# Side-chain replacements in a minibinder against a Roadblock/LC7 domain

A loop phenylalanine is the landmark of the site considered here, on a Roadblock/LC7 domain-containing protein from Nocardioides. Nonpolar side chains lie around it, with arginines and a lysine nearby. The binder is a three-helix miniprotein of 79 residues. Every structure and outcome below is a prediction, and none comes from a binding experiment.

Target sequence: MAPASSLAKALPSIDAQWASLVDVLDAVDAPAYALLSTESGFPLKAHGYGVRDLVTAVRAAAGTFEARRAEIVVADDVATLELDSGTTQTVIAAISSRRGQHLLSVTAEGVSMPVLRAWTHHTATKFGALLDRP

Starting binder sequence: MSLKEAEKEFEEANQEAFDLFLDYGIDDEEVKDKVMEFIEKFAKAEDEDLLEDYAEEFKEFVKKVKEKIEKLEKKKKKR

Here is the predicted structure of the unmutated complex.
Amino acid sequence: MAPASSLAKALPSIDAQWASLVDVLDAVDAPAYALLSTESGFPLKAHGYGVRDLVTAVRAAAGTFEARRAEIVVADDVATLELDSGTTQTVIAAISSRRGQHLLSVTAEGVSMPVLRAWTHHTATKFGALLDRP
Amino acid sequence: MSLKEAEKEFEEANQEAFDLFLDYGIDDEEVKDKVMEFIEKFAKAEDEDLLEDYAEEFKEFVKKVKEKIEKLEKKKKKR
């Protein structure tokens, strides 16, 4: 009990927050993608991407976030970049913690930007708290 | 093994590796670089035999990383 509680607790909490986001994205009934990575481009969680597309996707998210840093908005200690390419919306959130900076990228069709922003911001805040744990 | 089985095996090993980095806070750049190498090699390979080989090699690498972490966790608990 105690070893499972101490070691496995972090994994279920991270997995639970990721699963909650994925459940929301799957409910849209349209293509949706999510990616959690380090700032340097190491993927940690991915949804909607095939294994062959992971490196390209994570590098594109990191590169875009860096290239468009002048457009980044900070709210509640979460830095976000919003991309609107017509029917497809993307929010990239930077998560700062004791473990460094991570990026959460969420892309969906048929979801308004305020909704996608809220989902992405909420999830990023939760991951920040989990990643800040010693 | 078939192509589909190799892809499934690779995806499972990949998720296990990511979980190790997320939950145990492994920040070993050499291990991260090796994982990225496997992902890139698998993504670029078009030969089914090569895909099977890479999936097996990745699975073994992740297993070794997991064993190393478990040894470190035992050492911490003894303290």

Binder helix 1 lies along target Phe42, Pro43, Leu44 and Lys45, while helix 2 meets Phe42 and the target helix bearing Val51, Arg52, Val55 and Arg59. Replacements always refer to the binder. Each variant is compared with the parent, the best design up to that point.

## 1. F18M/G25D

Binder Phe18, in helix 1, rests against target Phe42, Pro43 and Leu44, and Gly25, in the following loop, grazes target Arg99. The variant is predicted to bind much more tightly and becomes the parent.

Met18 keeps Pro43 and Leu44 but gives up Phe42, while Asp25 lies against Arg99 and forms a salt bridge with it. The new charge pair and a more adaptable nonpolar side chain could both contribute, and their effects are not separated.

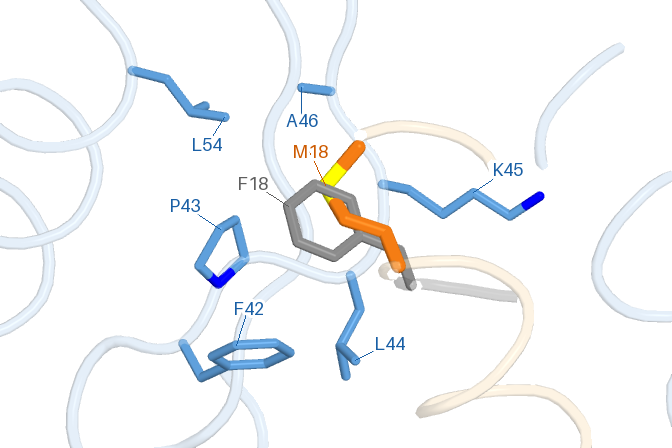
F18M beside target Phe42, Pro43, Leu44 and Lys45, with the old side chain in gray, the new one in orange and target residues in blue. Only one of the repeated predictions is pictured each time, with dashes for its possible hydrogen bonds; some don't hold up in repeat predictions, and the text doesn't count them.

## 2. Y24F/F42N

Tyr24, ending binder helix 1, touches target Leu7 and Ala10 and hydrogen-bonds to the backbone of Ala8. The binder's own Phe42, in helix 2, contacts target Val51. Together the replacements are predicted to diminish binding sharply, and the parent stays.

Phe24, lacking the hydroxyl, makes no lasting target contact. Asn42 trades the Val51 contact for a backbone hydrogen bond to target Arg52. Loss of either the tyrosine anchor or the aromatic bulk in helix 2 may be responsible.

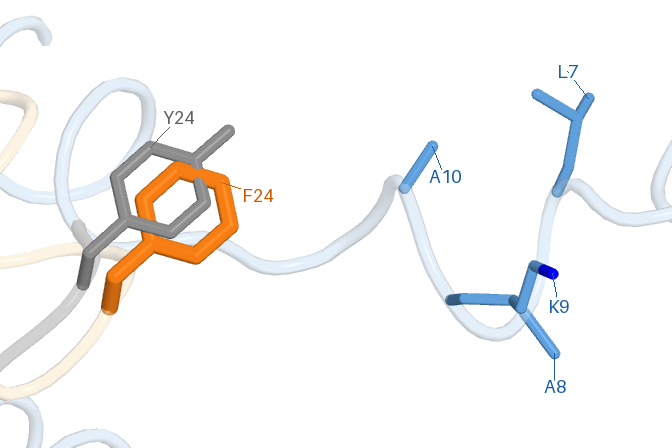
Y24F near target Leu7, Ala8 and Ala10.

## 3. K32L/L51N

Binder Lys32, in helix 2, lies against target Phe42, and Leu51, in helix 3, just reaches target Arg52. This variant ranks far lower and is dropped.

The complex cannot be modelled with confidence, so new contacts cannot be assigned. Asparagine is polar and a poor helix former and might unsettle helix 3, while branched leucine might fit the target ring less well than lysine.

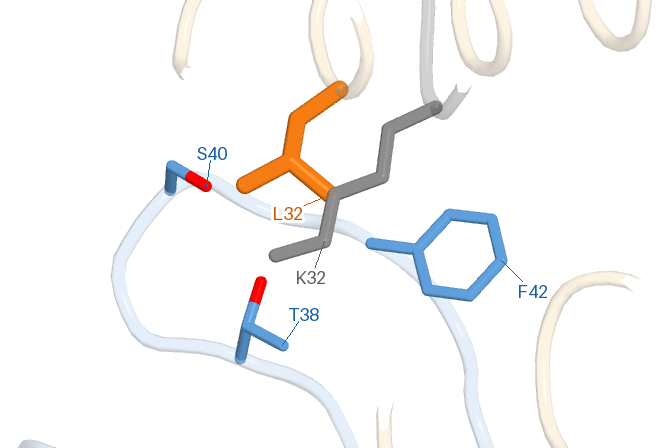
K32L near target Thr38, Ser40 and Phe42.

## 4. N14L/V31A/I39A

Binder Asn14, in helix 1, brushes target Leu54. In helix 2, Val31 has no stable target contact and Ile39 sits against target Val55. The variant is predicted to bind more tightly, and all three replacements pass into the new parent.

Leu14 lightly touches target Val51 and Leu54, Ala31 remains off the interface, and Ala39 only skims Val55. Binder Met18 gains contact with target Lys45, while binder Phe42 loosens from Val51. Leucine plausibly suits this nonpolar patch better than an amide, and the alanines may let the helices settle, but no single replacement can be credited.

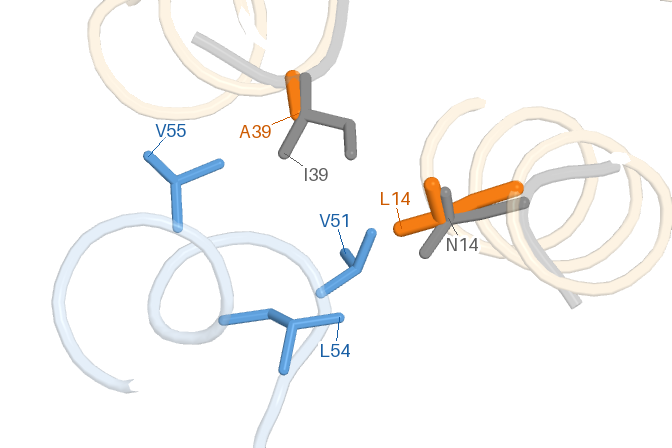
I39A and N14L facing target Val51, Leu54 and Val55.

## 5. E9A/D49A/E67I

Binder Glu9, in helix 1, and Asp49 and Glu67, in helix 3, have no persistent target partners. Predicted binding is essentially unchanged, and the parent is kept.

The new side chains also stay clear of the target, which probably explains why removing three negative charges matters so little.

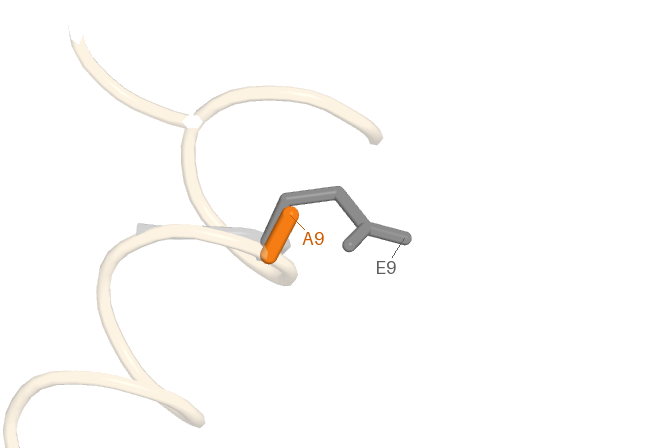
E9A, with no target residue close enough to be drawn.

## 6. K44D/D47T/E57Q

Binder Lys44 in helix 2, Asp47 in the next loop and Glu57 in helix 3 all lack steady contact with the target. The variant ranks level with the parent and is not adopted.

None of the new residues engages the target. Elsewhere, binder Leu22 gains target Ile14, while the Asp25 salt bridge to target Arg99 and the contact of binder Glu70 with target Leu7 disappear. Neither of those interactions seems indispensable.

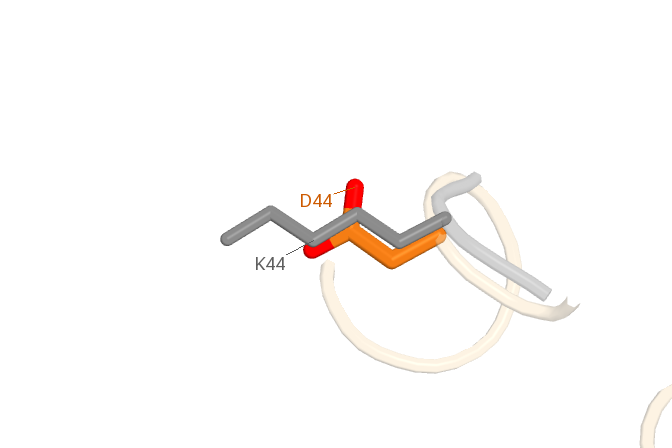
K44D, with no target residue within drawing range.

## 7. L14K/D23S/M36L

In binder helix 1, Leu14 skims target Val51 and Leu54, and Asp23 skims Ala10 and Leu11. Met36, in helix 2, spans target Phe42, Pro43 and Val55. Much weaker binding is predicted, so the parent stands.

Lys14 lies against Leu54, and Ser23 grazes target Leu7, Ala8 and Leu11. Leu36 retains only Phe42. Binder Phe42 regains target Val51, but binder Glu11 loses it, Tyr24 slips off Leu7, and Leu22 loses its backbone hydrogen bond to target Arg99. Likely costs are a charge on a nonpolar patch and the shorter reach of leucine at position 36.

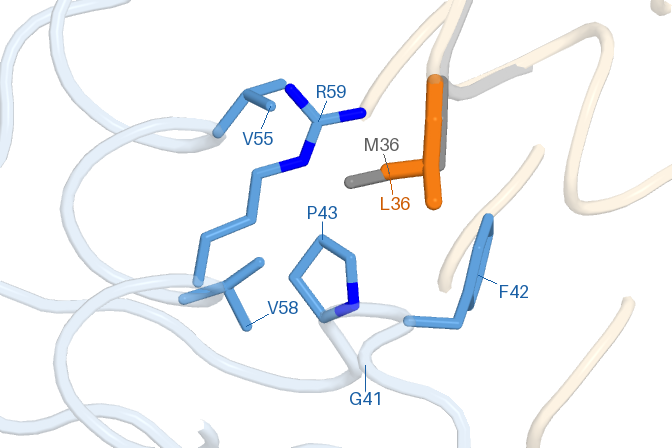
M36L among target Phe42, Pro43, Val55 and Val58.

## 8. E11L/A17V

In binder helix 1, Glu11 touches target Val51 and Ala17 has no regular target partner. The pair is predicted to leave binding about the same and is not carried forward.

Leu11 keeps the Val51 contact, and Val17 adds none. Binder Phe42 returns to Val51 and Glu7 hydrogen-bonds to its backbone, but the salt bridges to target Arg52 and Arg99 lapse and binder Asp19 approaches the like-charged target Asp15. Gains and losses may cancel.

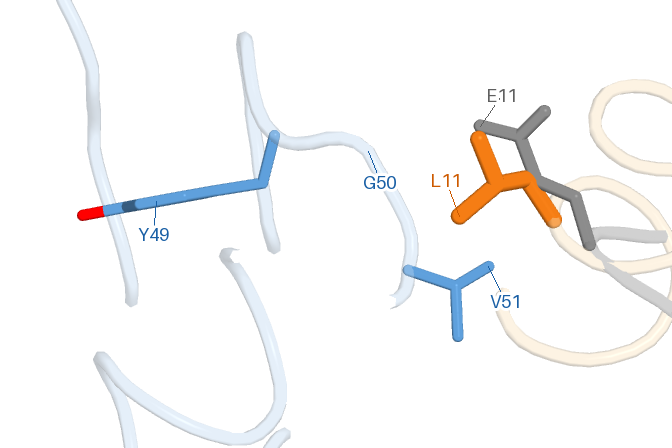
E11L beside target Tyr49, Gly50 and Val51.

## 9. M18P/F42Y

Binder Met18 rests on target Pro43, Leu44 and Lys45, while binder Phe42 lightly touches Val51 and Arg52. The variant ranks far below the parent and is discarded.

No reliable binding arrangement emerges. Proline cannot donate a backbone hydrogen bond and probably distorts helix 1 at the heart of the interface, although the added tyrosine hydroxyl may also contribute.

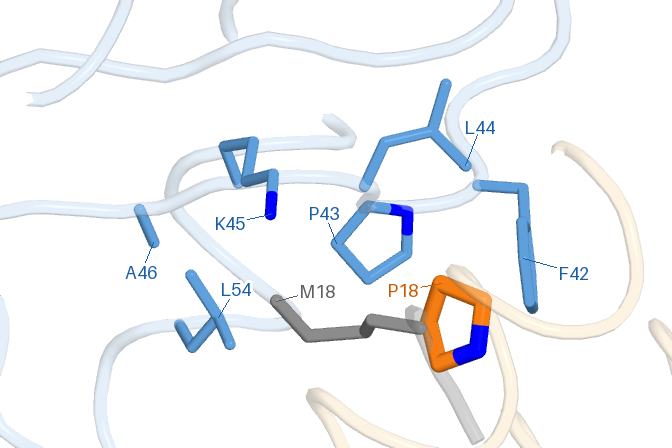
M18P near target Phe42, Pro43, Leu44 and Lys45.

## 10. E11F/L14V

Binder Glu11 contacts target Val51, and Leu14, one turn along, brushes Val51 and Leu54. These replacements are predicted to diminish binding greatly, leaving the parent in place.

Phe11 still meets Val51, but Val14 grazes only Leu54. Binder Asp23 settles against target Leu11, while Met18 loses target Lys45 and Glu70 loses target Leu7. Valine is shorter than leucine and less favorable in a helix, which may matter here, as may the bulk of the new ring.

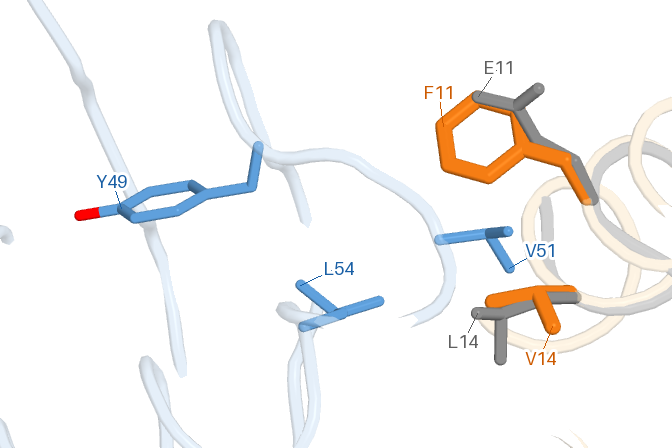
E11F and L14V near target Tyr49, Val51 and Leu54.

## 11. K32R/A43S

In binder helix 2, Lys32 lies on target Phe42 and Ala43 on target Arg52. The ranking hardly moves, and the parent is retained.

Both contacts survive, and Ser43 adds a backbone hydrogen bond to Arg52 without evident benefit. Arginine preserves the length and charge of lysine, and serine stays small, which likely explains the tolerance.

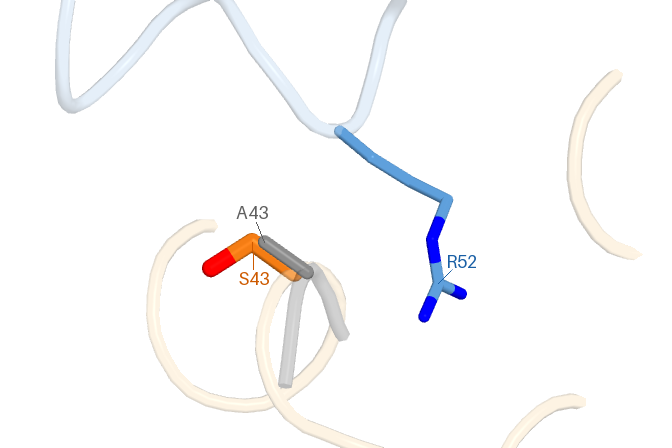
A43S next to target Arg52.

## 12. L22A/D25F

Binder Leu22, in helix 1, nestles among target Leu11, Leu44 and Lys45 and makes a backbone hydrogen bond to Arg99, the salt-bridge partner of Asp25. The variant is predicted to bind far more weakly and is set aside.

Ala22 reaches only Leu44. Phe25 spreads over target Leu11, Arg99 and Leu131, and Met18 picks up target Leu54. These new contacts apparently cannot offset an underfilled pocket and the missing polar links to Arg99.

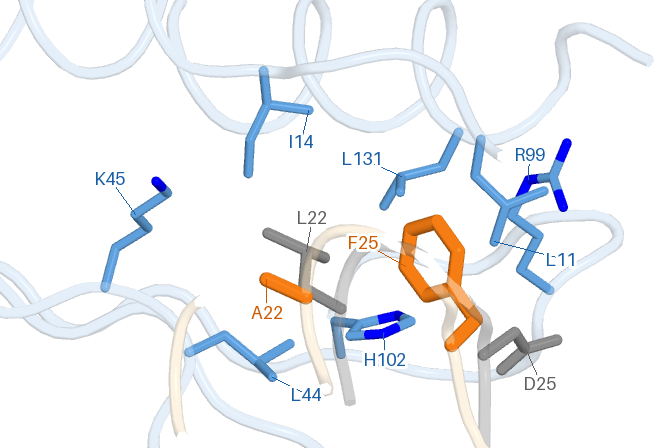
L22A and D25F among target Leu11, Leu44, Lys45, Arg99 and Leu131.

## 13. M18V/L22W

Binder Met18 and Leu22 both contact target Leu44 and Lys45, with Met18 also on Pro43 and Leu22 on Leu11 and Arg99. The variant ranks lower, so the parent continues.

Val18 touches target Phe42 and Leu44. Trp22 reaches target Leu11, Ile14, Leu44 and Leu131 and hydrogen-bonds to the Pro12 backbone, but no longer to Arg99. Both positions lose Lys45, as does binder Asp19, and Glu70 leaves target Leu7. The large indole and short valine may seat helix 1 less well along the target strand.

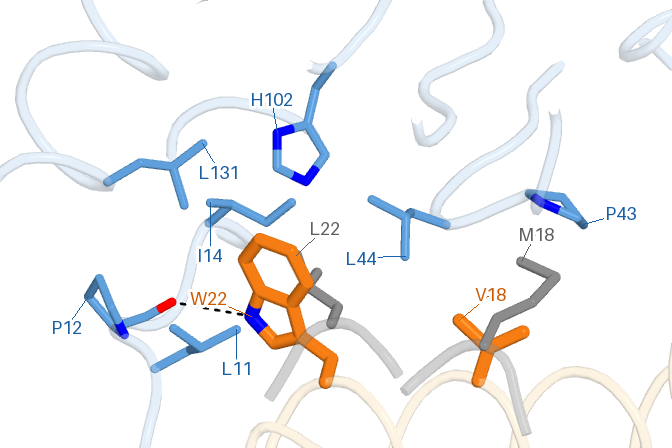
L22W and M18V with target Leu11, Pro12, Ile14, Leu44 and Leu131.

## 14. M1P/K44D/E70K

Binder Met1 and Lys44 have no stable target contacts, whereas Glu70, in helix 3, touches target Leu7. No appreciable change in binding is predicted, and the variant is not kept.

None of the three new residues holds a target contact. The interaction between Glu70 and Leu7 therefore appears peripheral.

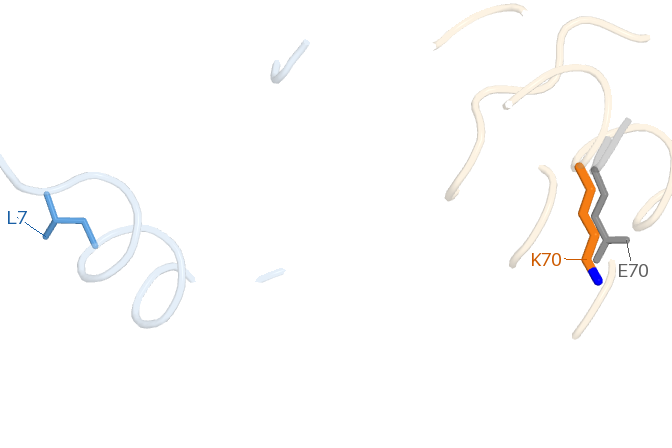
E70K near target Leu7.

## 15. L14V/A43P

Binder Leu14 lightly touches target Val51 and Leu54, and Ala43, near the end of helix 2, rests on target Arg52. This combination ranks much lower and is rejected.

Val14 keeps both light contacts, and Pro43 of the binder touches Arg52 and makes a backbone hydrogen bond to it. However, binder Ala45 loses its own backbone bond to Arg52, and Met18 again loses target Lys45. Proline may distort the helix end, but L14V is common to two poor variants and is also suspect.

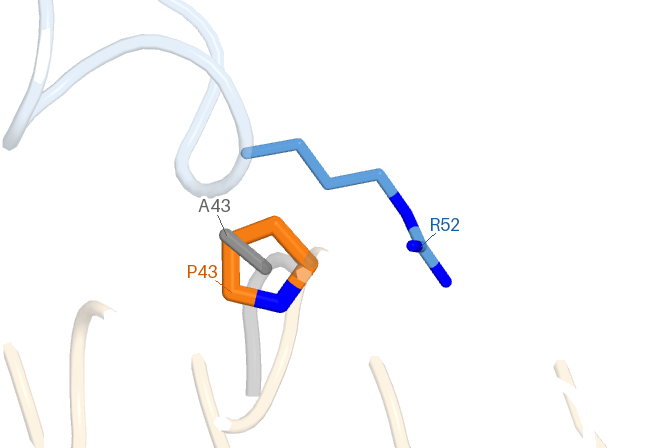
A43P beside target Arg52.

## 16. M18I/D25Q

Binder Met18 covers target Pro43, Leu44 and Lys45, and Asp25 pairs with target Arg99. Binding is predicted to be much weaker, and the parent is unchanged.

The binder shifts on the target. Ile18 touches target Phe42, Pro43 and Leu44, while neutral Gln25 meets Ser5 and Arg99 without a salt bridge. Binder Glu7 and Asp19 lose their bridges to target Arg52 and Lys45, and Leu22 also leaves Lys45. Branching near the backbone at position 18 may displace helix 1, with the lost charge possibly adding to the cost.

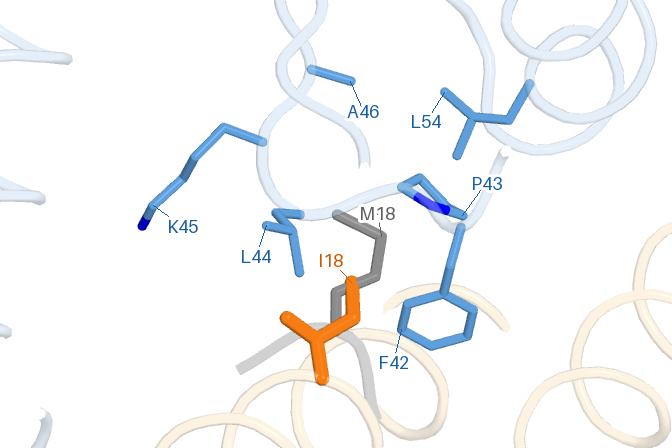
M18I against target Phe42, Pro43, Leu44 and Lys45.

## 17. E7F/V35I/L51F

Binder Glu7, in helix 1, touches target Val51 and forms a salt bridge with Arg52. Val35, in helix 2, contacts target Phe42, and Leu51 contacts Arg52. The variant ranks about equal to the parent and does not replace it.

Phe7 lies on Val51 and Arg52, Ile35 stays on target Phe42, and Phe51 stays on Arg52. Binder Phe42 regains Val51, while Asp19 loses its bridge to target Lys45. Aromatic contact with the arginine may compensate for the lost charge pairing.

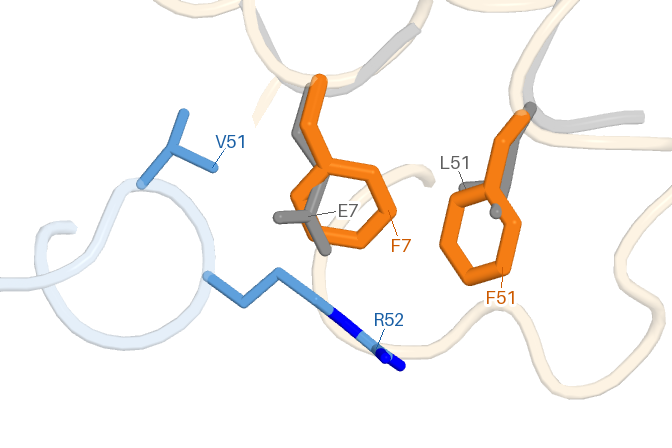
E7F and L51F around target Val51 and Arg52.

## The best design and what the target favors

The best design is variant 4, which carries N14L/F18M/G25D/V31A/I39A. It ranks far higher than the starting binder, and its interface is modelled with confidence.

Final binder sequence: MSLKEAEKEFEEALQEAMDLFLDYDIDDEEAKDKVMEFAEKFAKAEDEDLLEDYAEEFKEFVKKVKEKIEKLEKKKKKR

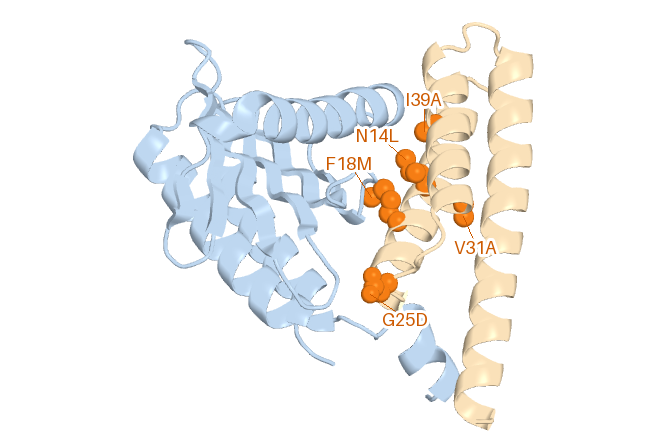
The final complex, with the target in pale blue, the binder in pale orange and side chains that differ from the start as orange spheres.

Because replacements come in groups, preferences at single positions are inferences. The predictions favor a nonpolar center, with flexible methionine at binder position 18 and leucine at 22 over target Leu44 and Lys45. Binder Phe21, Lys32, Val35 and Met36 surround target Phe42, and arginine at 32 and isoleucine at 35 are tolerated. Toward target Val51, Leu54 and Val55, the favored combination includes leucine at 14, alanine at 39 and phenylalanine at 42.

At the rim, the predictions favor Tyr24 bonded to the target backbone near Leu7, a small alanine or serine at 43 beside Arg52, and acidic residues facing the basic ones: Asp25 with Arg99, Asp19 with Lys45, Glu7 with Arg52 and Glu40 with Arg59. Several of these salt bridges can lapse without a net predicted cost, and changes away from the interface have little effect in variants 5, 6 and 14.

The predictions disfavor variants with proline in the contacting helices, lysine or valine at 14, valine or isoleucine at 18, a much smaller or larger residue at 22, or asparagine in place of binder Phe42 or Leu51.